A phenylalanine in a surface loop marks this site on a DUF4397 domain-containing protein from Lachnospiraceae. A 66-residue minibinder starts with its two helices meeting at this ring and its N-terminal loop stretched over the neighbouring surface. None of the binders has been made or assayed, so all structures and binding effects are predictions.

Target sequence: MMDFDQEDYGLIADSEEERSIGPFARVRFMHAASGYGPMNIHVDDLAVNQLNFGTASTFATIPDGFAMVTISSSRMPRVALIRRNMLFPAGSVLTAVIVNSPDGLDLKLIPEL

Starting binder: SYISPAEAGPEFGHIRFNSPEGKRQMRRQVRADLRVLRARRKKAGRRKKRLTQRVIDLVEEQFALL

The two are predicted to dock like this:
């Protein structure tokens, strides 16, 4: 009677599934920078190529923590329009929006929760 | 292996905002791009219409500060 065992494996299974994916963030990129052509984006091993103005990429899963984000012109990929070390918190779901600024471009992270 | 926009030349971004003429040219280009986005939004299905509207709103927000 005193052995309340772990017979509710459904609850434990949900818990284990959440832990196995817990140290990740999800991110997509949106190109809202008027006057710029298609863009390439790199975040460590993640690559988005030919992101057209007015569109967004699909969501990608990346490790949590800091990562170097490089946004370059698709026409001249060696030109880094943005190169920024950015924090991607564990469990976050973000849209990173590329916008115009007086100094060129800016990158705004928008939580999707 | 990356180079900056300044190293690549004046055609690569922020130099277009350095002058009153550059700002006027950018405003003209933004208005043209908004016209295209609104036309795209009109023809788009529900999911793409929502995304396109979000782009429109962001573009308008940035250029309301100019």
């Amino acid at each position: 009677m005193m052995d309340f065992d772990q017979e509710d494996y459904g609850l434990i299974a949900d818990s284990e599934e959440e832990r196995s994916i817990g140290p990740f963030a999800r991110v997509r990129f949106m190109h809202a920078a008027s006057g710029y052509g298609p863009m390439n984006i790199h975040v460590d091993d993640l690559a988005v190529n030919q992101l057209n103005f007015g569109t967004a990429s699909t969501f990608a899963t990346i490790p949590d923590g800091f990562a170097m984000v490089t946004i370059s012109s698709s026409r001249m990929p060696r030109v880094a329009l943005i190169r920024r070390n950015m924090l991607f918190p564990a469990g976050s779901v973000l849209t990173a929006v590329i916008v115009n600024s007086p100094d060129g471009l800016d990158l705004k992270l928008i939580p999707e929760l | 292996s990356y180079i900056s926009p300044a190293e690549a030349g004046p055609e690569f971004g922020h130099i277009r905002f350095n002058s009153p003429e550059g700002k006027r040219q950018m405003r003209r280009q933004v208005r043209a791009d908004l016209r295209v986005l609104r036309a795209r939004r009109k023809k788009a299905g529900r999911r793409k219409k929502r995304l396109t509207q979000r782009v429109i709103d962001l573009v308008e927000e940035q250029f309301a500060l100019l």

Each round makes swaps in the parent, the best binder so far, and is judged against it.

## Round 1: positions 4 and 33

Ser4Leu + Asp33Pro ranks far worse, leaving no reliable model of the complex. In the parent, Ser4 only grazes the target's Val79, while Asp33, in the first helix, hydrogen-bonds to the target's Ser34 and Gly35 backbone and rests against Phe53. Proline cannot make these bonds and tends to distort helices, making it the likelier cause.

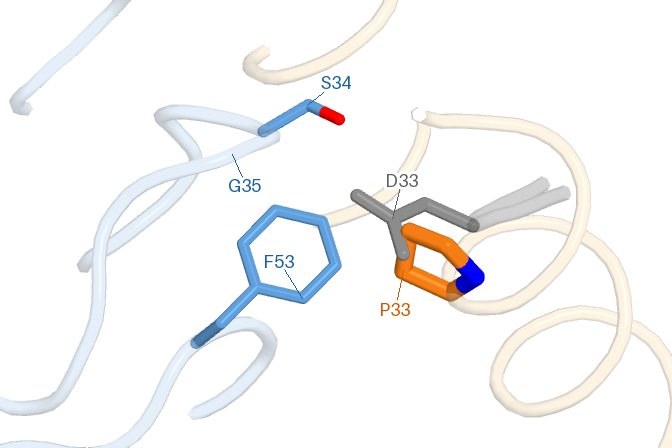
Asp33Pro laid onto the parent's pose near Ser34, Gly35 and Phe53, with the old side chain gray, the new one orange and target residues blue. Dashes in these pictures mark polar contacts in a single prediction; the text goes by what most predictions agree on, which may be fewer bonds.

## Round 2: position 33

Asp33Tyr is predicted to diminish binding sharply, again without a dependable pose. This lone swap suggests that the target's Ser34–Gly35 loop needs a compact hydrogen-bond acceptor, which a bulky phenol cannot replace.

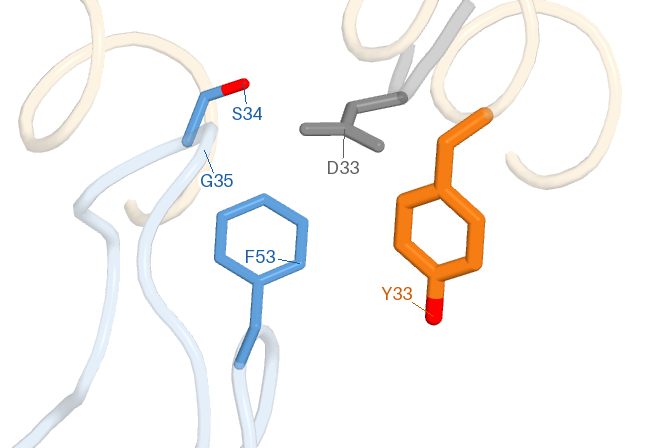
Asp33Tyr laid onto the parent's pose beside the target's Ser34, Gly35 and Phe53.

## Round 3: position 26

Met26Val comes out far ahead in the prediction and becomes the parent. Methionine, in the first helix, only brushes the target's Ser34, and valine has no lasting contact. The gains lie in the binder's loop: Ile15 meets the target's Gly35, while Phe17 lies against Asn100 and forms a backbone hydrogen bond with Pro102. The benefit seems indirect, and local contacts do not explain it.

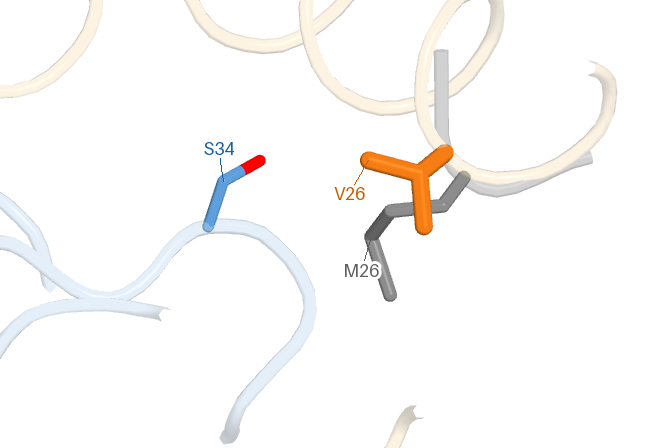
Met26Val beside the target's Ser34.

## Round 4: positions 37 and 61

Leu37Ala + Glu61Asp ranks much worse, with no trustworthy pose. The parent's Leu37 covers the target's Phe53, whereas Glu61 scarcely reaches the target's Lys108. Losing hydrophobic cover on the ring is the more plausible explanation, although the swaps are not separated.

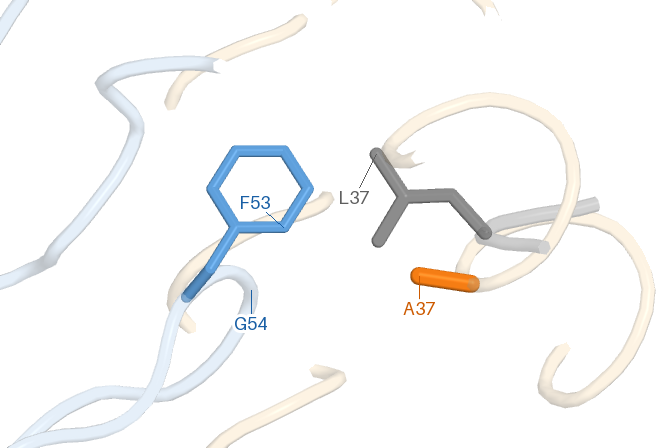
Leu37Ala laid onto the parent's pose near the target's Phe53 and Gly54.

## Round 5: position 18

Asn18Leu is expected to reduce affinity greatly. The loop asparagine hydrogen-bonds to the target's Asp103, but leucine finds no stable partner. Other loop contacts shift, with the binder's Ile15 leaving Gly35 and its His14 moving from Leu81 to Asp103. A hydrophobic side chain probably suits this acidic spot poorly.

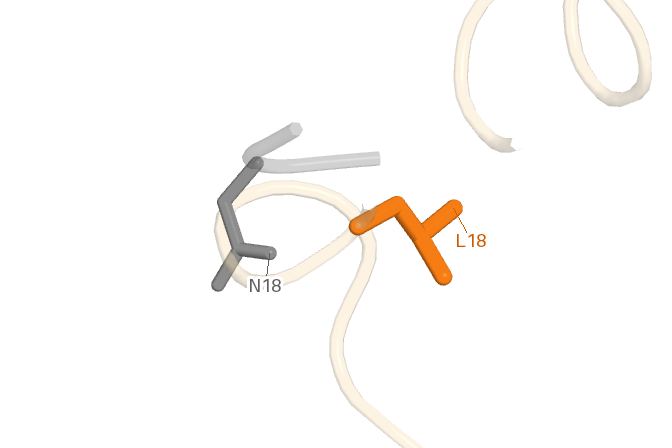
Asn18Leu with the parent laid onto the new pose, and no target residue near enough to draw.

## Round 6: positions 16 and 51

Arg16Tyr + Leu51Trp falls far behind in the prediction, and its placement is uncertain. The parent's Arg16 lies against the target's Asp103 and bonds to its backbone, while Leu51, in the second helix, sits on Thr55 and Ala56. Tyrosine removes a positive charge beside an acid and tryptophan may crowd the helix, so either could be responsible.

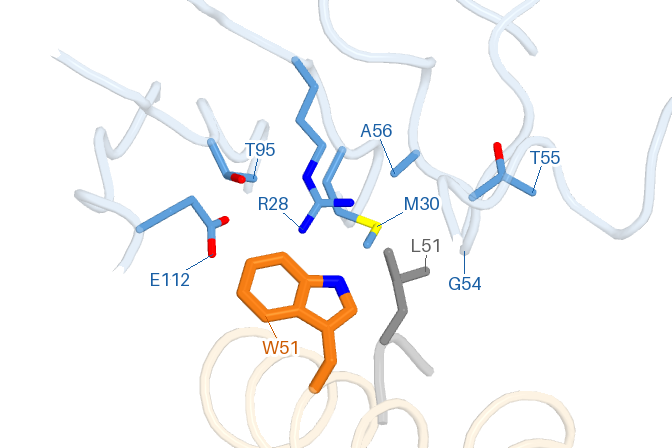
Leu51Trp among the target's Arg28, Met30, Thr55 and Ala56.

## Round 7: positions 16 and 30

Arg16Lys + Val30Phe is predicted to boost binding, and both swaps carry forward. Lysine stays against the target's Asp103 and keeps the positive charge, though the backbone bond goes. In the first helix, valine hardly reaches the target's Ser34, whereas phenylalanine spans Ser34 and Asn100. Filling that space may help, but this round cannot apportion the credit.

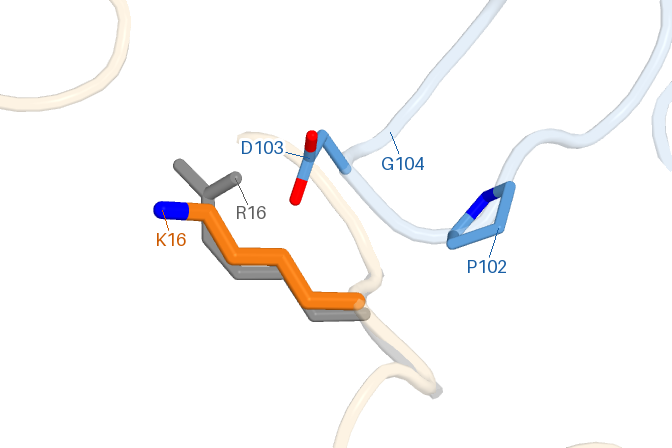
Arg16Lys beside the target's Pro102, Asp103 and Gly104.

## Round 8: position 18

Asn18Asp leaves predicted binding about level, and the parent stays. Aspartate loses the hydrogen bond to the target's Asp103 and only skims Pro102. That bond therefore looks dispensable, and leucine's earlier penalty may owe more to its lack of polarity.

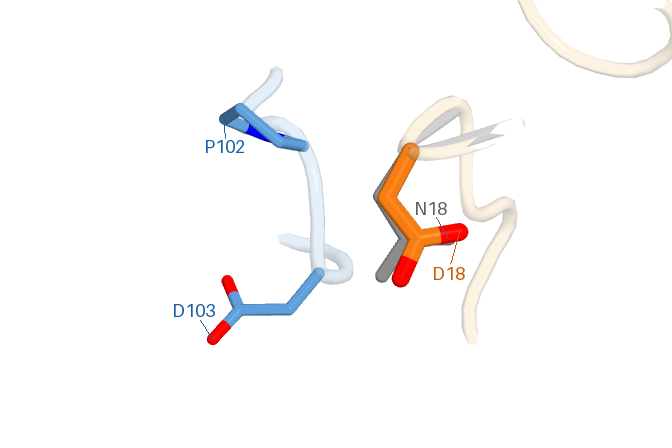
Asn18Asp near the target's Pro102 and Asp103.

## Round 9: positions 3 and 17

Ile3Leu + Phe17Lys ranks worse. Leucine keeps the backbone hydrogen bonds to the target's Arg78 and Ala80 but loses the packing on Val79. Lysine gives up phenylalanine's hold on the target's Asn100, Ser101 and Pro102, including the backbone bond. The binder's His14 also leaves Leu81, so the loop appears to loosen in several places.

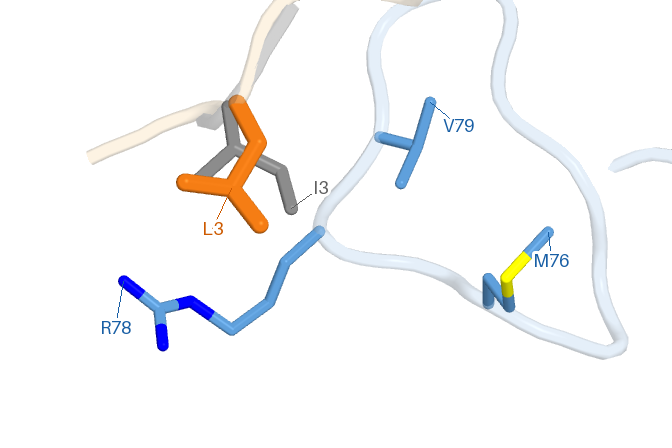
Ile3Leu beside the target's Met76, Arg78 and Val79.

## Round 10: positions 5 and 59

With Pro5Lys + Val59Arg, predicted binding drops steeply and no credible pose emerges. The parent's Pro5 rests on the target's Leu81, and Val59, in the second helix, on Phe53. Both swaps put long, charged side chains against hydrophobic partners, a likely mismatch in either place.

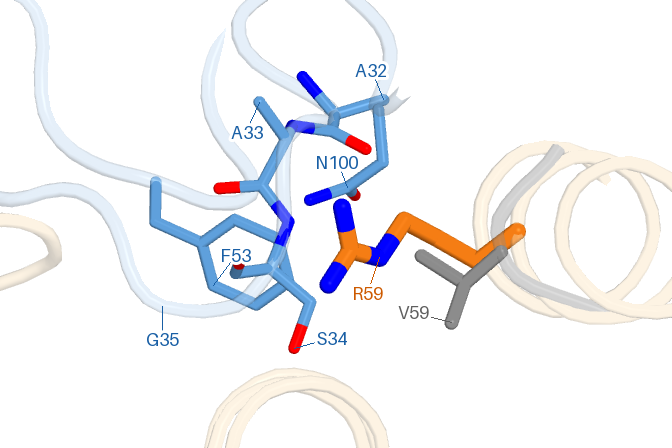
Val59Arg laid onto the parent's pose near the target's Ala32, Ser34 and Phe53.

## Round 11: positions 17 and 54

Phe17Ile + Arg54Tyr comes out well behind in the prediction. Isoleucine holds none of the ring's contacts along the target's Asn100–Pro102 stretch. Tyrosine reaches the target's Ile110 and removes a like-charge pairing with Arg28, but forfeits the Glu112 salt bridge and the contact with Met30. Losses at both positions could contribute.

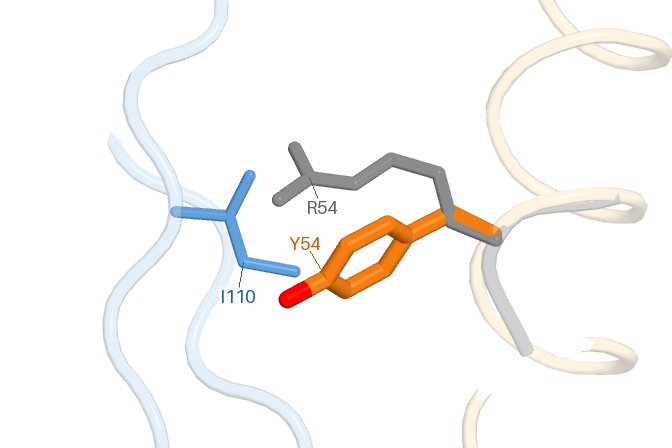
Arg54Tyr near the target's Ile110, with the parent laid onto the new pose.

## Round 12: positions 18 and 51

Asn18Gln + Leu51Val ranks about the same and is not adopted. Glutamine retains the hydrogen bond to the target's Asp103 and leans on Pro102. Valine keeps the target's Ala56 and trades Met30 for Thr55. Each swap preserves the original chemistry, which may be why the pair is tolerated.

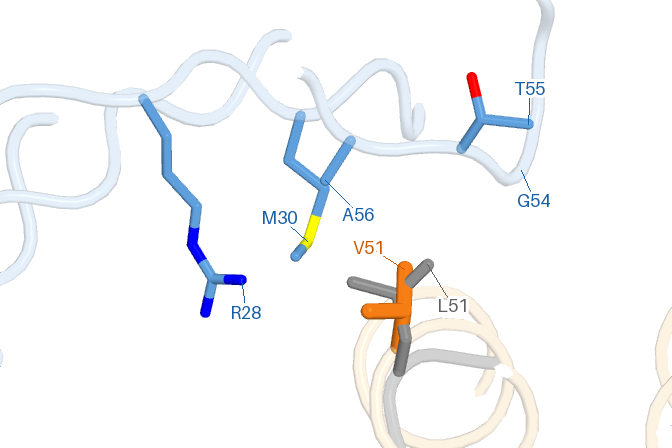
Leu51Val near the target's Met30, Thr55 and Ala56.

## Round 13: positions 17 and 33

Phe17Ala + Asp33Leu is expected to reduce affinity severely, and the binder cannot be placed with confidence. Alanine removes the ring from the target's Asn100–Pro102 stretch. Leucine is close to aspartate in size but cannot accept hydrogen bonds from the target's Ser34 and Gly35. Either loss might suffice.

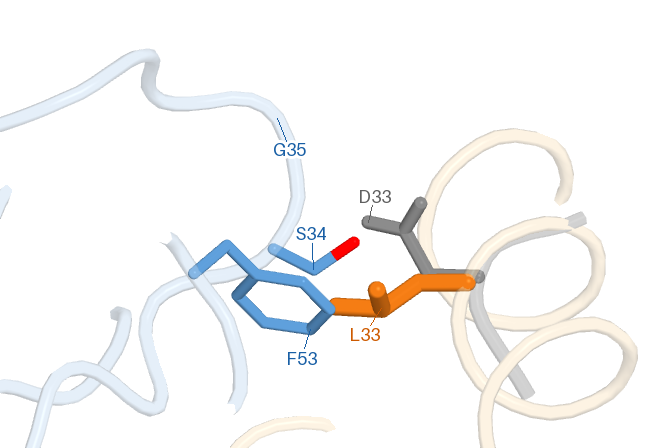
Asp33Leu laid onto the parent's pose beside the target's Ser34, Gly35 and Phe53.

## Round 14: positions 30 and 51

Phe30Arg + Leu51Ala ranks far below the parent. Arginine only grazes the target's Ser34 and Asn100, and alanine loses leucine's contacts with Met30 and Ala56. The binder's Val55 and Leu58 also leave the target's Ala32, although Val59 reaches it. Thinner packing under both helices probably accounts for the decline.

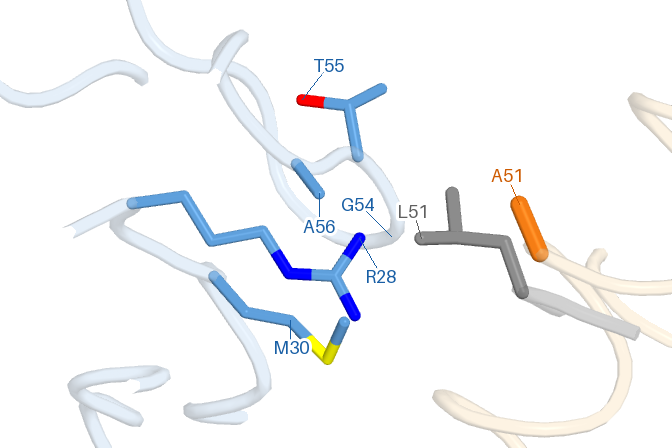
Leu51Ala near the target's Met30, Thr55 and Ala56.

## Round 15: positions 26 and 63

Val26Met + Phe63Leu is expected to enhance affinity and becomes the parent. The restored methionine now settles on the target's Ser34, while neither residue at binder position 63 has a lasting target contact. This need not contradict round 3, since the binder now carries Lys16 and Phe30, and Leu63 could act through the fold. The contacts do not settle which swap helps.

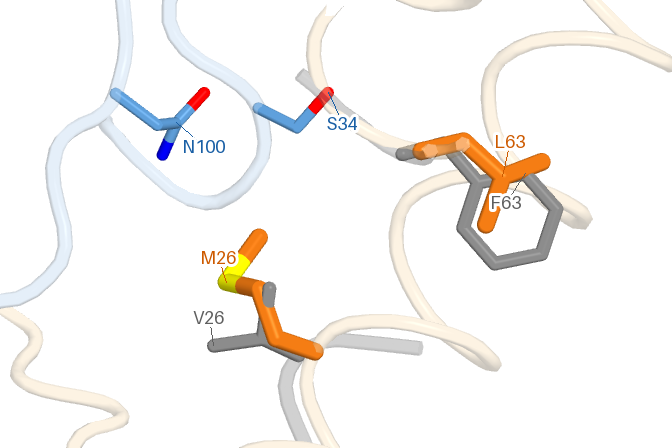
Val26Met + Phe63Leu, shown with the target's Ser34 and Asn100.

## Round 16: positions 3 and 15

Ile3Phe + Ile15Met comes out behind in the prediction. Methionine reproduces isoleucine's contacts with the target's Gly35 and Tyr36. Phenylalanine keeps the backbone bonds to the target's Arg78 and Ala80 but, like leucine earlier, loses Val79. That shared loss hints that isoleucine's shape matters at position 3, though neither swap there is tried alone.

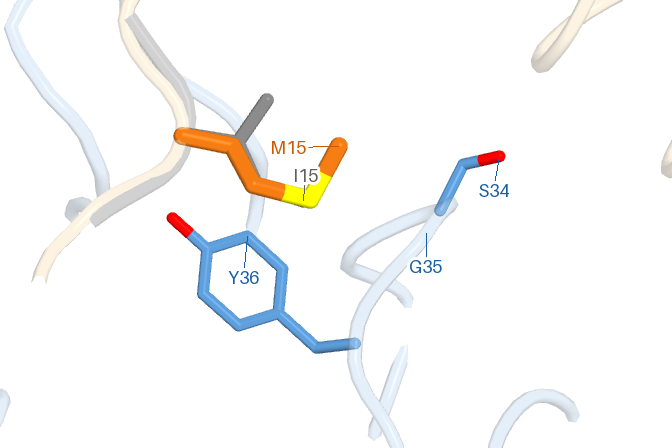
Ile15Met beside the target's Ser34, Gly35 and Tyr36.

## Round 17: position 16

Lys16Arg makes little difference to predicted affinity, so lysine stays. Arginine adds a salt bridge and a backbone hydrogen bond to the target's Asp103, to no evident benefit. The two residues appear interchangeable, which points to Val30Phe as the source of the gain in round 7.

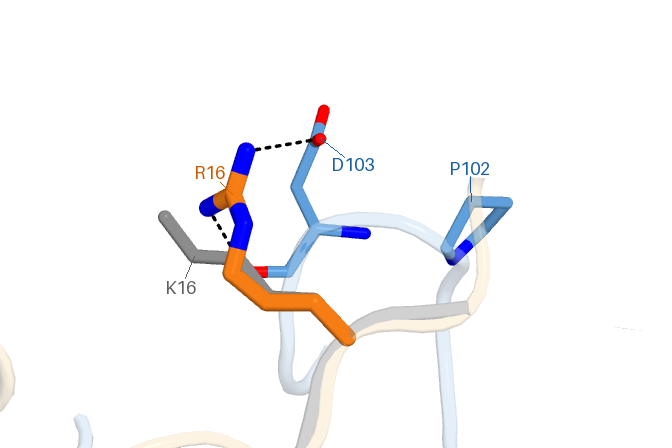
Lys16Arg near the target's Pro102 and Asp103.

## What the target asks of a binder

The best design comes from round 15 and differs from the start by Arg16Lys + Val30Phe + Phe63Leu. It ranks far better than the starting binder, with a confidently modelled interface.

Final binder: SYISPAEAGPEFGHIKFNSPEGKRQMRRQFRADLRVLRARRKKAGRRKKRLTQRVIDLVEEQLALL

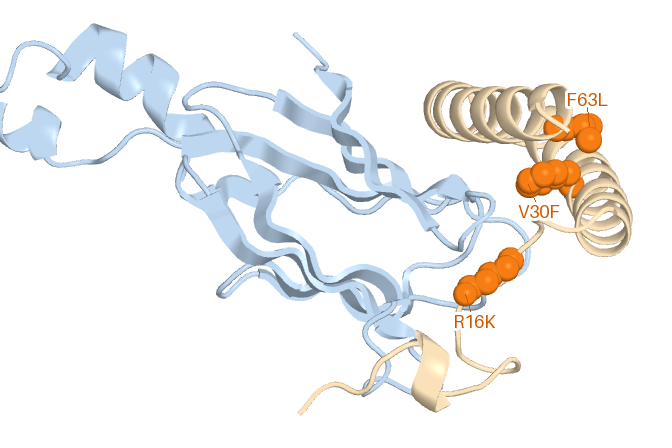
The final complex, with the target pale blue, the binder pale orange and side chains that differ from the start as orange spheres.

The predictions favor a small acceptor, Asp33, facing the target's Ser34, with the binder's Leu37 and Val59 covering Phe53 and its Phe30 spanning Ser34 and Asn100. In the second helix, they favor a medium aliphatic residue at 51 and an arginine at 54 paired with the target's Glu112. In the binder's loop, they favor Ile3 against the target's Val79, the Phe17 ring along Asn100–Pro102, a positive residue at 16 and a polar one at 18. Position 26 seems to depend on context.

The clearest things to avoid are tyrosine at 33 and leucine at 18, each strongly disfavored on its own. Paired swaps argue, less directly, against other replacements for Asp33, removing the rings at 17 and 30, placing charge at 5 or 59, trimming 37 or 51 to alanine, and enlarging 51 to tryptophan.